Interviewer: The target is a bacterial acyl-CoA dehydrogenase, from a family of flavoenzymes that oxidize fatty acyl-CoA; the chain here may be only one domain. The binder is a 63-residue minibinder.
Target sequence: MTTFNYSRPGIAPQALGIAAGALEAAVKYAKERVQFGKTLSSFQGMRWMLAEMALSVEAARGLVYRVACLIDDDPNSTDIPKFASMAKWIASDTAMKVTTDAVQIFGGYGYIREYPVERMMRDAKITQIYKGTNQVQRIIVANQLLK
Starting design: DDSLKLLEEKYYRDEDGIIIKIKTLIRFKGKKRYFTEYKDAETYKIIRIIIKREDGKERILNF

Computed backbone of the complex, before any changes:
Amino acid sequence: MTTFNYSRPGIAPQALGIAAGALEAAVKYAKERVQFGKTLSSFQGMRWMLAEMALSVEAARGLVYRVACLIDDDPNSTDIPKFASMAKWIASDTAMKVTTDAVQIFGGYGYIREYPVERMMRDAKITQIYKGTNQVQRIIVANQLLK
Amino acid sequence: DDSLKLLEEKYYRDEDGIIIKIKTLIRFKGKKRYFTEYKDAETYKIIRIIIKREDGKERILNF
């Protein structure tokens, strides 16, 4: 069994999962919550925020899956460190952004511990810090790009 | 020819409606790969991806 470079790519799939979960929770909430006689999902600002969250999640998924394909092709590829760093960077930032937006969508209830998005936001922050900060990822990507 | 394309997706949910598995058909560098991603229902983290090739070979990535 070949383990994906778990130092950085392991954080990227975990962060992607958190981001996707927060988006799913926000979408479910927006379809069910009624304000001013309409579901939250009927308001244009809400629809646009959810669409932007979805865009970010799918962009991050693309990089996570691309890294997995690169490893499957050739685990010794010299491209893997660059793309793995990119994947960790975008997935952790996306997780933080999407969980933060989900908290905003839940309004005042987003800080209540009974709602899953508060915990997801804390976990998302950890993915930005763990296994090399996103500043480290910038250094790795720049070194590969400019060499 | 080296672009990644996600072609088909199928979502699997637990009894609480939480997505716990996604199967995705991917084309990368002209070759098809079948991804199965597994999610922890409590943390939502992706914890495993299994990649199957058309020739039946598999690679398991644990996180």
Where does the binder sit?

Designer: On the target's N-terminal strand, M1 to R8, and two helical stretches, roughly P13 to E24 and E58 to D73, with R119 and M120 at the edge. The surface mixes greasy patches, such as Y65, A68 and C69, with acids at E24, D72 and D73. Everything we discuss, structures and outcomes alike, is a model's prediction; none of it is a laboratory measurement.

Interviewer: Suppose someone swaps in R33Q+R59M. Is that a predicted upgrade for binding?

Designer: No, a large predicted downgrade. In the starting design, binder R33 on strand 3 forms salt bridges with target D72 and D73, and R59 on strand 5 bridges D72 while packing against I71. The model can't place the variant confidently, so its new contacts are unreadable. Losing two positive charges opposite acids is a likely reason, but the pair can't be separated. The starting design stays the working design.

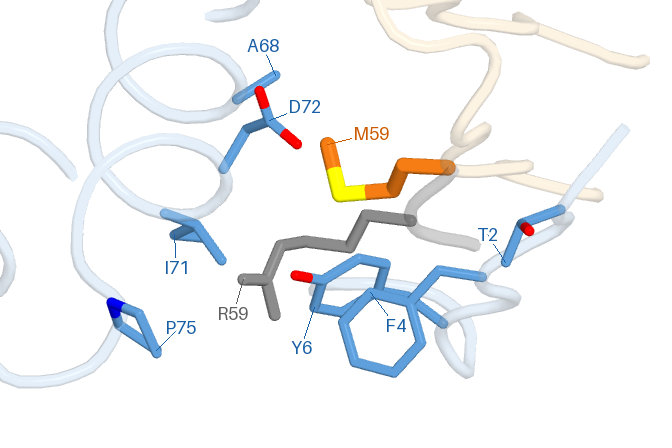
Close-up of R59M, old side chain gray and new one orange, with target residues including F4, I71 and D72 in blue. Here and below, any dashes link polar atoms that lie close in one sampled model; the text follows the consensus of the predictions, so the two can differ.

Interviewer: Pick the right word for the K29H+L61T variant's predicted binding: stronger or weaker?

Designer: Weaker, by a wide predicted margin. K29, in a loop, gives up its salt bridge with target D73, and H29 only grazes L70 and D73. On strand 5, L61 packs against A68, whereas T61 merely brushes Y6. Binder K39, K45 and I46 also lose packing on G17, Q14 and P13. Less charge and less greasy bulk may both hurt; neither can be singled out. The variant is dropped.

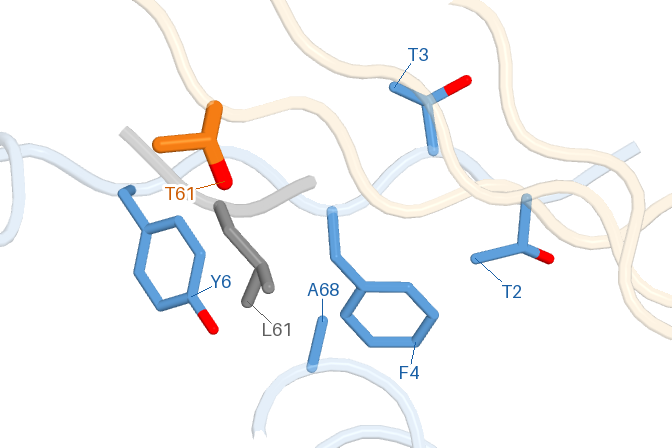
Close-up of L61T, with target residues including Y6 and A68.

Interviewer: Does F28Y+I46L push the predicted affinity up or down?

Designer: Down, and far down, by the prediction. Y28, on strand 2, keeps F28's packing on target C69 and L70 and adds D73. In a loop, I46 touches P13, L16 and G17, but L46 keeps only G17. Binder L4 also loses Y65. The thinner packing at 46 may matter, though the two substitutions arrive together. The working design is unchanged.

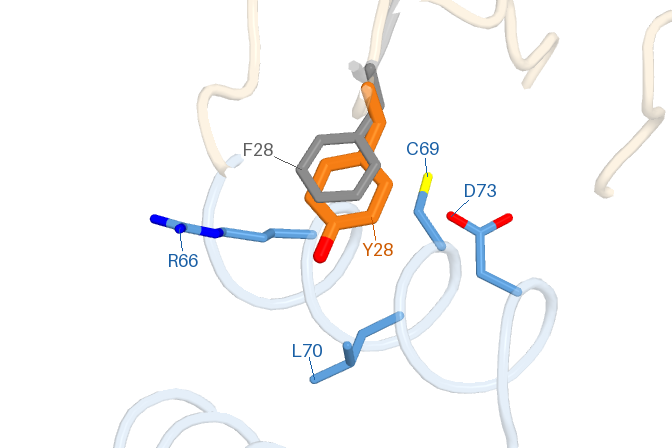
Close-up of F28Y, with target residues R66, C69, L70 and D73.

Interviewer: True or false: F28Q+Y44Q is predicted to cost the binder some of its binding.

Designer: False; it is predicted to gain binding, clearly. Q28 packs on target C69 but no longer on L70. In a loop, Y44 packs on M120; Q44 keeps that, adds G21, and its backbone hydrogen-bonds with the backbone of I18. Nearby, binder K31 gains a salt bridge with D73 as K29 loses its own. The new contacts around 44 may help, but the pair doesn't show which substitution matters. Both carry forward into the working design.

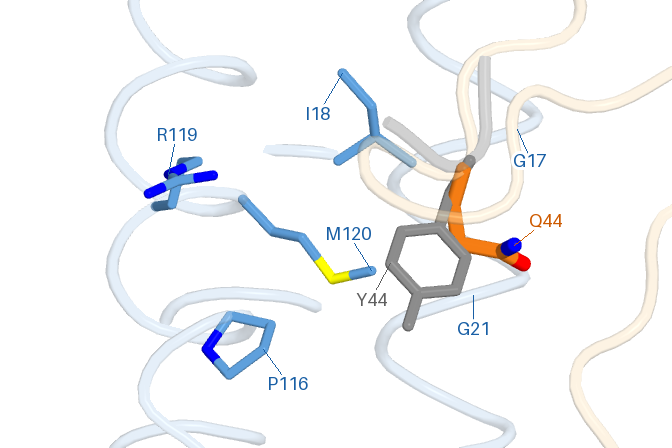
Close-up of Y44Q, with target residues including I18, G21 and M120.

Interviewer: Would R53Y disrupt the predicted binding to the target?

Designer: Yes, severely, according to the model. R53 on strand 4 has a salt bridge with target D72 and a side-chain hydrogen bond to that residue's backbone. Y53 still hydrogen-bonds to D72 and packs on it, but carries no positive charge, which probably accounts for much of the loss. K31 shifts its salt bridge to D72, and packing by binder Q28, E37 and I51 falls away. R53 stays.

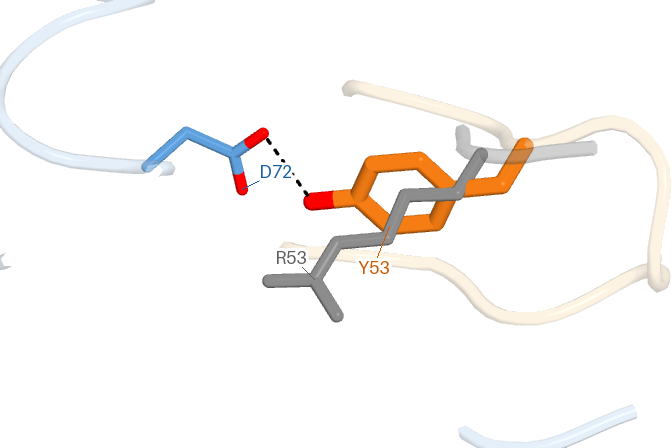
Close-up of R53Y, with target residue D72.

Interviewer: Does K31N+R59T disrupt the binder's predicted association with the target?

Designer: Yes, it is predicted to weaken it, plainly though not drastically. K31 on strand 3 bridges target D73; N31 holds nothing steadily. T59 still hydrogen-bonds to and packs on D72, without R59's salt bridge. Binder R53 picks up D73, but R13 loses its salt bridge with E24. Removing two positive charges near acids fits the drop, with the shares unknown. The variant is set aside.

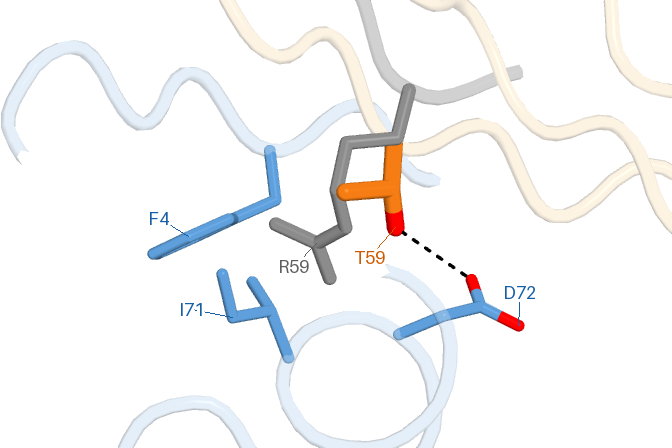
Close-up of R59T, with target residues F4, I71 and D72.

Interviewer: Suppose K31S is swapped in on its own. Is that a predicted upgrade?

Designer: No, a predicted downgrade. S31 makes no steady contact, so the salt bridge between K31 and target D73 is gone. Further off, R13 and I19 lose their contacts with E24, while L4 gains packing on R61 and I49 on Y65. With only one substitution here, the lost charge at 31 is a reasonable explanation. K31 remains in the working design.

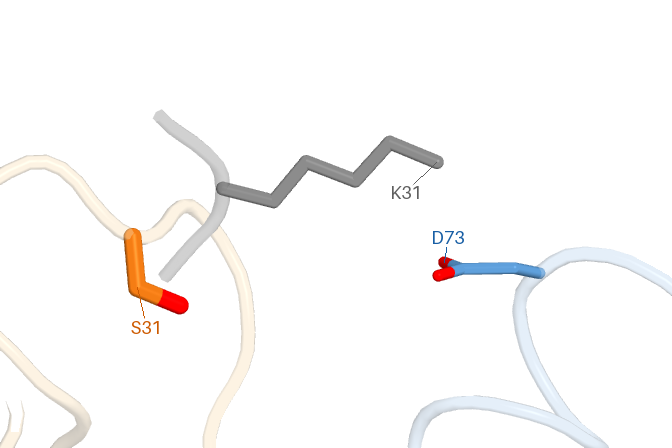
Close-up of K31S, with target residue D73.

Interviewer: And I46E+F63W: stronger or weaker predicted binding?

Designer: Much weaker, the model predicts. E46 keeps I46's packing on target P13 and G17 but loses L16. F63, near the C-terminus, packs on G10 and P13; W63 instead reaches A12, V64, V67, I71, A84 and A87, and its backbone bonds with those of G10 and I11. Those extra contacts don't rescue the variant. A charge in a greasy spot and a bulkier ring are both suspects, inseparable here. Neither is kept.

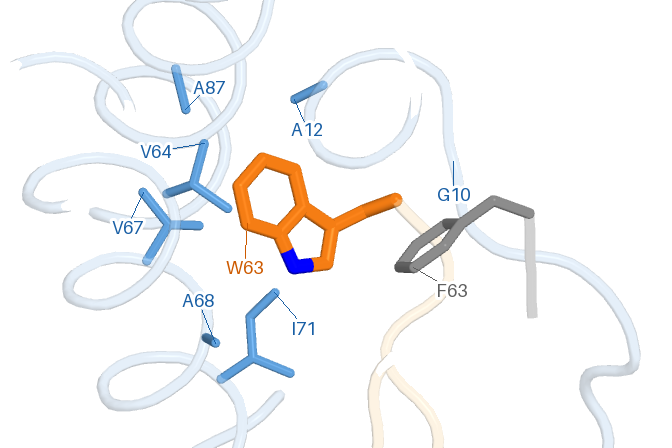
Close-up of F63W, the old binder laid onto the new pose, with target residues including G10, V64 and I71.

Interviewer: Does Q28F, which restores the original residue at 28, push predicted affinity up or down?

Designer: Neither direction, the prediction says. F28 packs on target R66, C69 and L70, where Q28 touches only C69, yet the wider packing earns nothing. Binder E9 also ends up near E58, a like charge, which may offset some benefit. Since the variant holds level without Q28, the earlier gain seems to rest mostly on Y44Q. The working design keeps Q28.

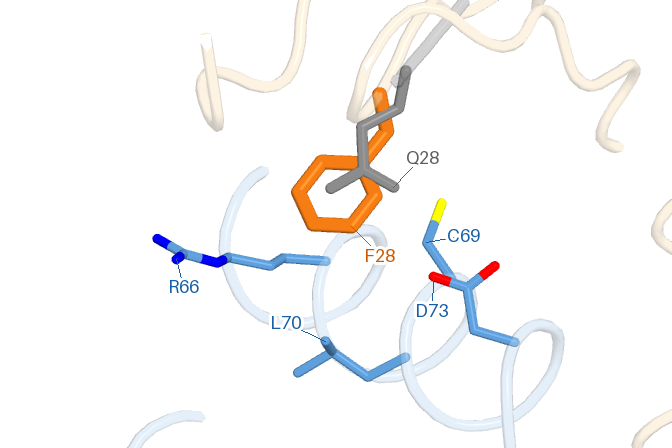
Close-up of Q28F, with target residues R66, C69, L70 and D73.

Interviewer: True or false: D2E is predicted to cost the binder some binding.

Designer: False; predicted binding is retained, at about the same level. D2, in the N-terminal loop, only grazes target R66, while the longer E2 forms a salt bridge with it. Binder I60 also gains a backbone pairing with T2, and L61 packs on F4. The contacts don't explain why these additions bring no gain. D2 stays.

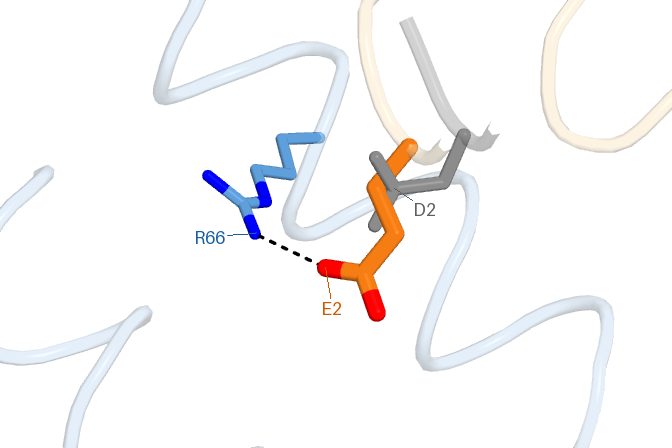
Close-up of D2E, with target residue R66.

Interviewer: Would K29Y disrupt predicted binding?

Designer: Yes, it is predicted to be disrupted. In the working design K29 merely skims target D73, and Y29 has no steady contact at all. Elsewhere L4 loses Y65, R33 its packing on D72, and F35 its packing on A68. Taking a positive charge away from an acidic patch is a plausible cause. K29 stays.

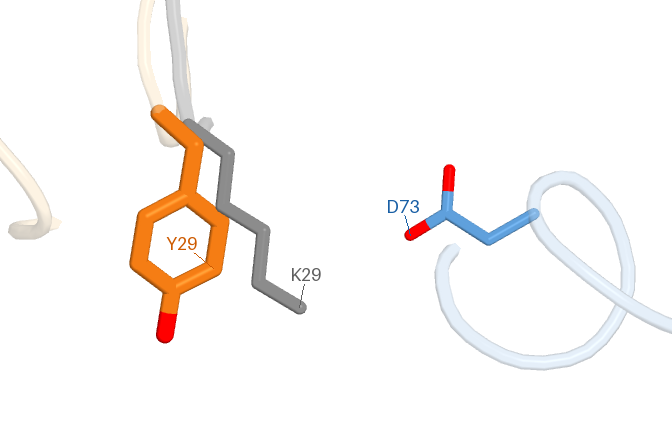
Close-up of K29Y, with target residue D73.

Interviewer: Does E42D disrupt the predicted association?

Designer: No, it looks unaffected in the prediction. E42, in a loop, just brushes target R119. D42 forms a salt bridge with R119 and adds a hydrogen bond from its own backbone. Both residues are negative, so the attraction to R119 may be much the same overall. The substitution isn't carried forward.

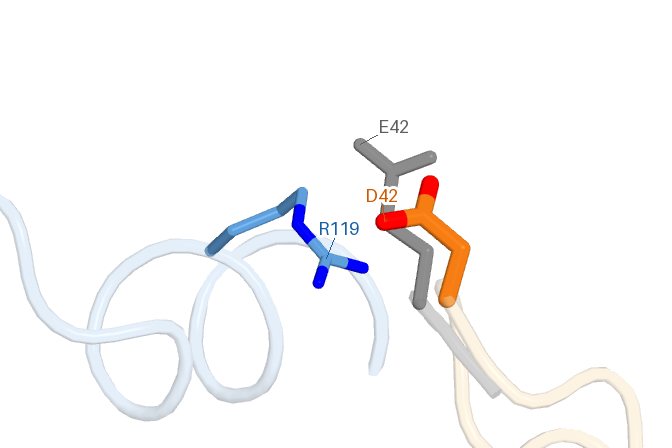
Close-up of E42D, with target residue R119.

Interviewer: Suppose R13N+R33S goes in. A predicted upgrade?

Designer: No, a predicted downgrade. R13 on strand 1 bridges target E24; R33 bridges D72 and D73 and packs on C69. N13 and S33 hold nothing steadily. Binder K23 moves against R61, a like charge, and I19, I26 and Q28 lose packing. Two positive charges leaving acidic partners would fit, but the loss can't be divided between them. Both arginines stay.

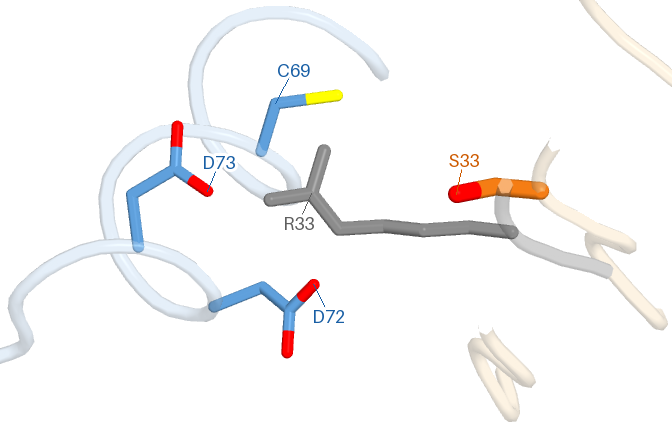
Close-up of R33S, with target residues C69, D72 and D73.

Interviewer: For Q28A, is predicted binding stronger or weaker?

Designer: Weaker, and by a lot, in the model's view. A28 has no steady contact, so the packing on target C69 goes. The whole binder settles in a shifted pose, in which R13 and I19 lose E24 and R33 loses its packing on D72. Glutamine and phenylalanine score alike here, so alanine is perhaps simply too small. Q28 stays.

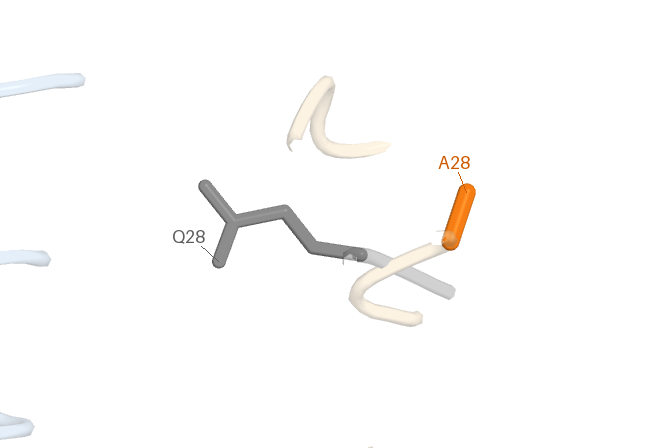
Close-up of Q28A, the old binder laid onto the new pose, with no target residue near enough to be drawn.

Interviewer: Does F63N push predicted affinity up or down?

Designer: Down, heavily, by the prediction. F63 packs on target G10 and P13, while N63 just skims P9 and G10. Q44 also loses its backbone pairing with I18, and R53 its hydrogen bond to the backbone of D72. A small polar side chain probably can't replace the ring's greasy surface. F63 stays.

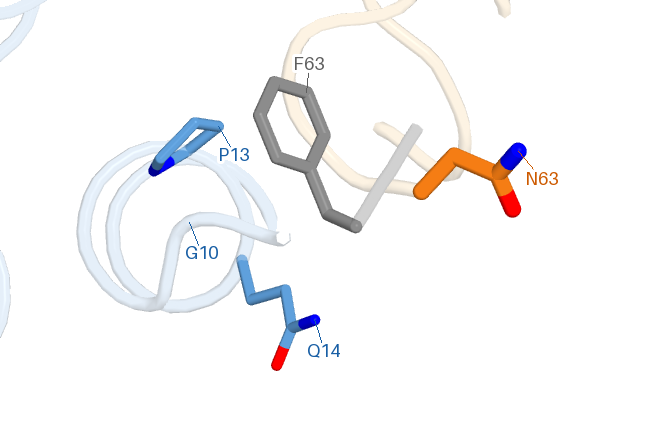
Close-up of F63N, with target residues G10, P13 and Q14.

Interviewer: True or false: I46S is predicted to cost some binding.

Designer: True, some binding is predicted to be lost. S46 packs on target P13 and its side chain hydrogen-bonds to that residue's backbone, but I46's contacts with L16 and G17 disappear. Q28 also leaves C69. The new hydrogen bond apparently doesn't repay the lost greasy bulk. I46 stays.

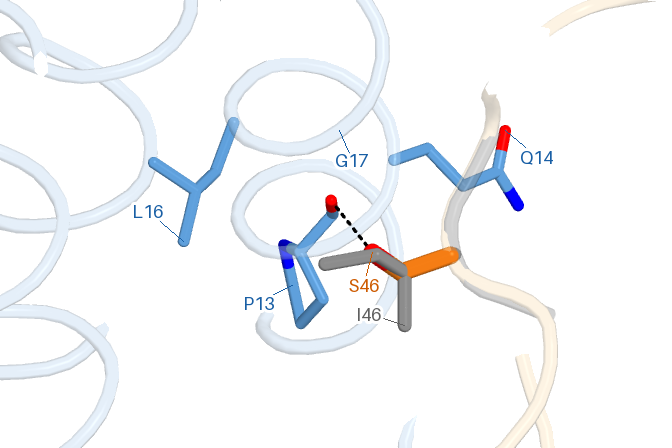
Close-up of I46S, with target residues P13, Q14, L16 and G17.

Interviewer: Would L4Q disrupt predicted binding?

Designer: No, it looks undisturbed in the model. L4, in a loop, packs on target Y65 and R66; Q4 only grazes them, along with G62 and C69. F35 and E37 lose some packing too, and Q44 its backbone pairing with I18. Those losses suggest a drop that the prediction doesn't show, and the contacts don't say why. L4 stays.

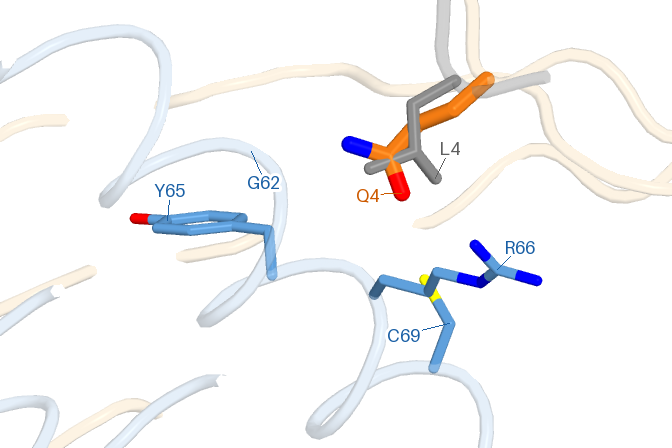
Close-up of L4Q, with target residues G62, Y65, R66 and C69.

Interviewer: Does I22H+E42R disrupt the predicted association?

Designer: Yes, it is predicted to be weakened. I22 on strand 2 grazes target R61, and H22 touches nothing steadily. R42 skims R119 just as E42 does, but now with a like charge, which may repel. R13 and I19 lose E24, though N62 gains a hydrogen bond to N5. Which substitution does the harm is unclear. Both are dropped.

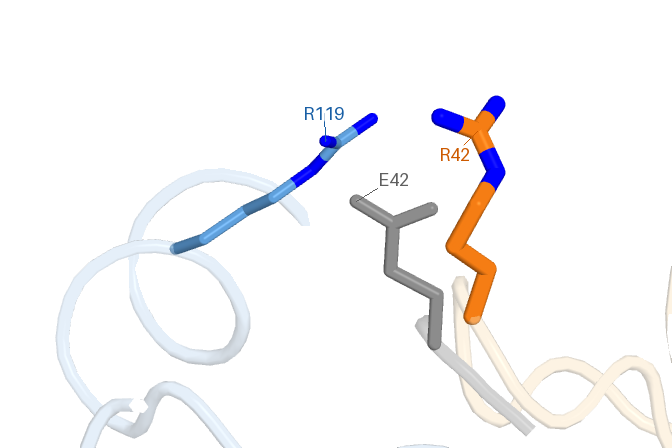
Close-up of E42R, with target residue R119.

Interviewer: Suppose F35L is swapped in. A predicted upgrade?

Designer: Yes, a clear predicted upgrade. F35 on strand 3 packs on target Y65, A68 and C69; L35 keeps Y65 and C69. L61 gains I71, but Q28, R33 and E37 each lose some packing, and E9 sits near E58, a like charge. Leucine is smaller yet still greasy, which may suit the spot, though the contacts alone don't explain the gain. F35L joins the working design.

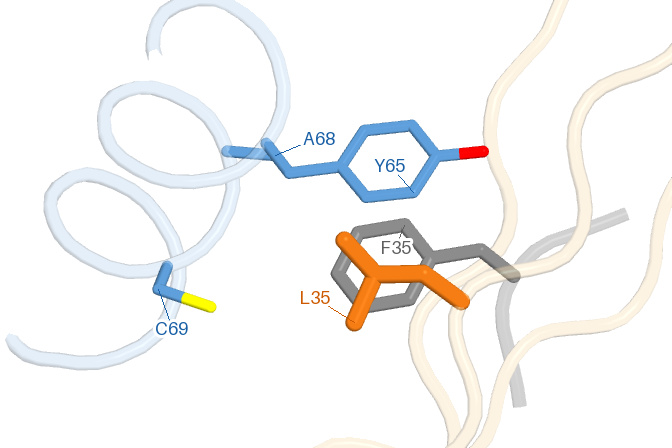
Close-up of F35L, with target residues Y65, A68 and C69.

Interviewer: So where does the working design end up?

Designer: The best predicted design is the start plus F28Q, Y44Q and F35L.
Final design: DDSLKLLEEKYYRDEDGIIIKIKTLIRQKGKKRYLTEYKDAETQKIIRIIIKREDGKERILNF

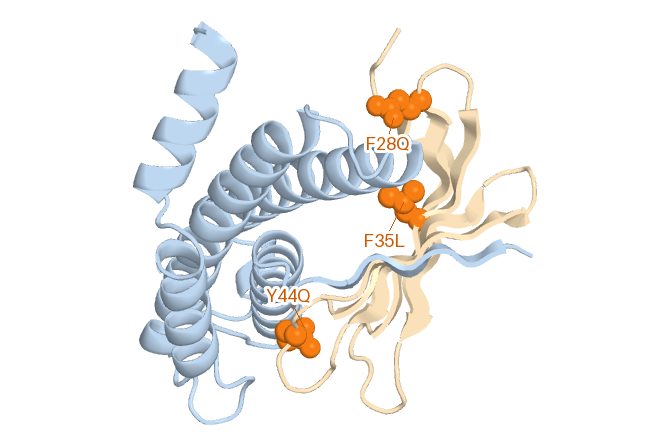
The whole final complex, target pale blue and binder pale orange, with the changed side chains Q28, L35 and Q44 as orange spheres.

Interviewer: What does this target want from a binder?

Designer: Above all, the predictions favor positive charge facing D72 and D73. Single substitutions support K29, K31 and R53; R33 and R59 look important too, but change only alongside others. The same doubt covers R13, opposite E24.

Next come greasy anchors. Position 63 favors phenylalanine over asparagine, and 46 favors isoleucine over serine; tryptophan at 63, and leucine or glutamate at 46, fare badly only in pairs. Position 35 favors leucine over phenylalanine. L61 seems worth keeping, on paired evidence.

Position 28 accepts glutamine or phenylalanine but not alanine, and 44 appears to prefer glutamine to tyrosine. Positions 2 and 4 tolerate the one change tried at each. Position 42 accepts either acid, while arginine there is doubtful.

What to avoid is stripping positive charge from the acidic patch, or shrinking the side chains at 28, 46 and 63. And don't simply count contacts: Q28F and D2E add some without a predicted gain, while F35L gives some up and is still predicted to bind better.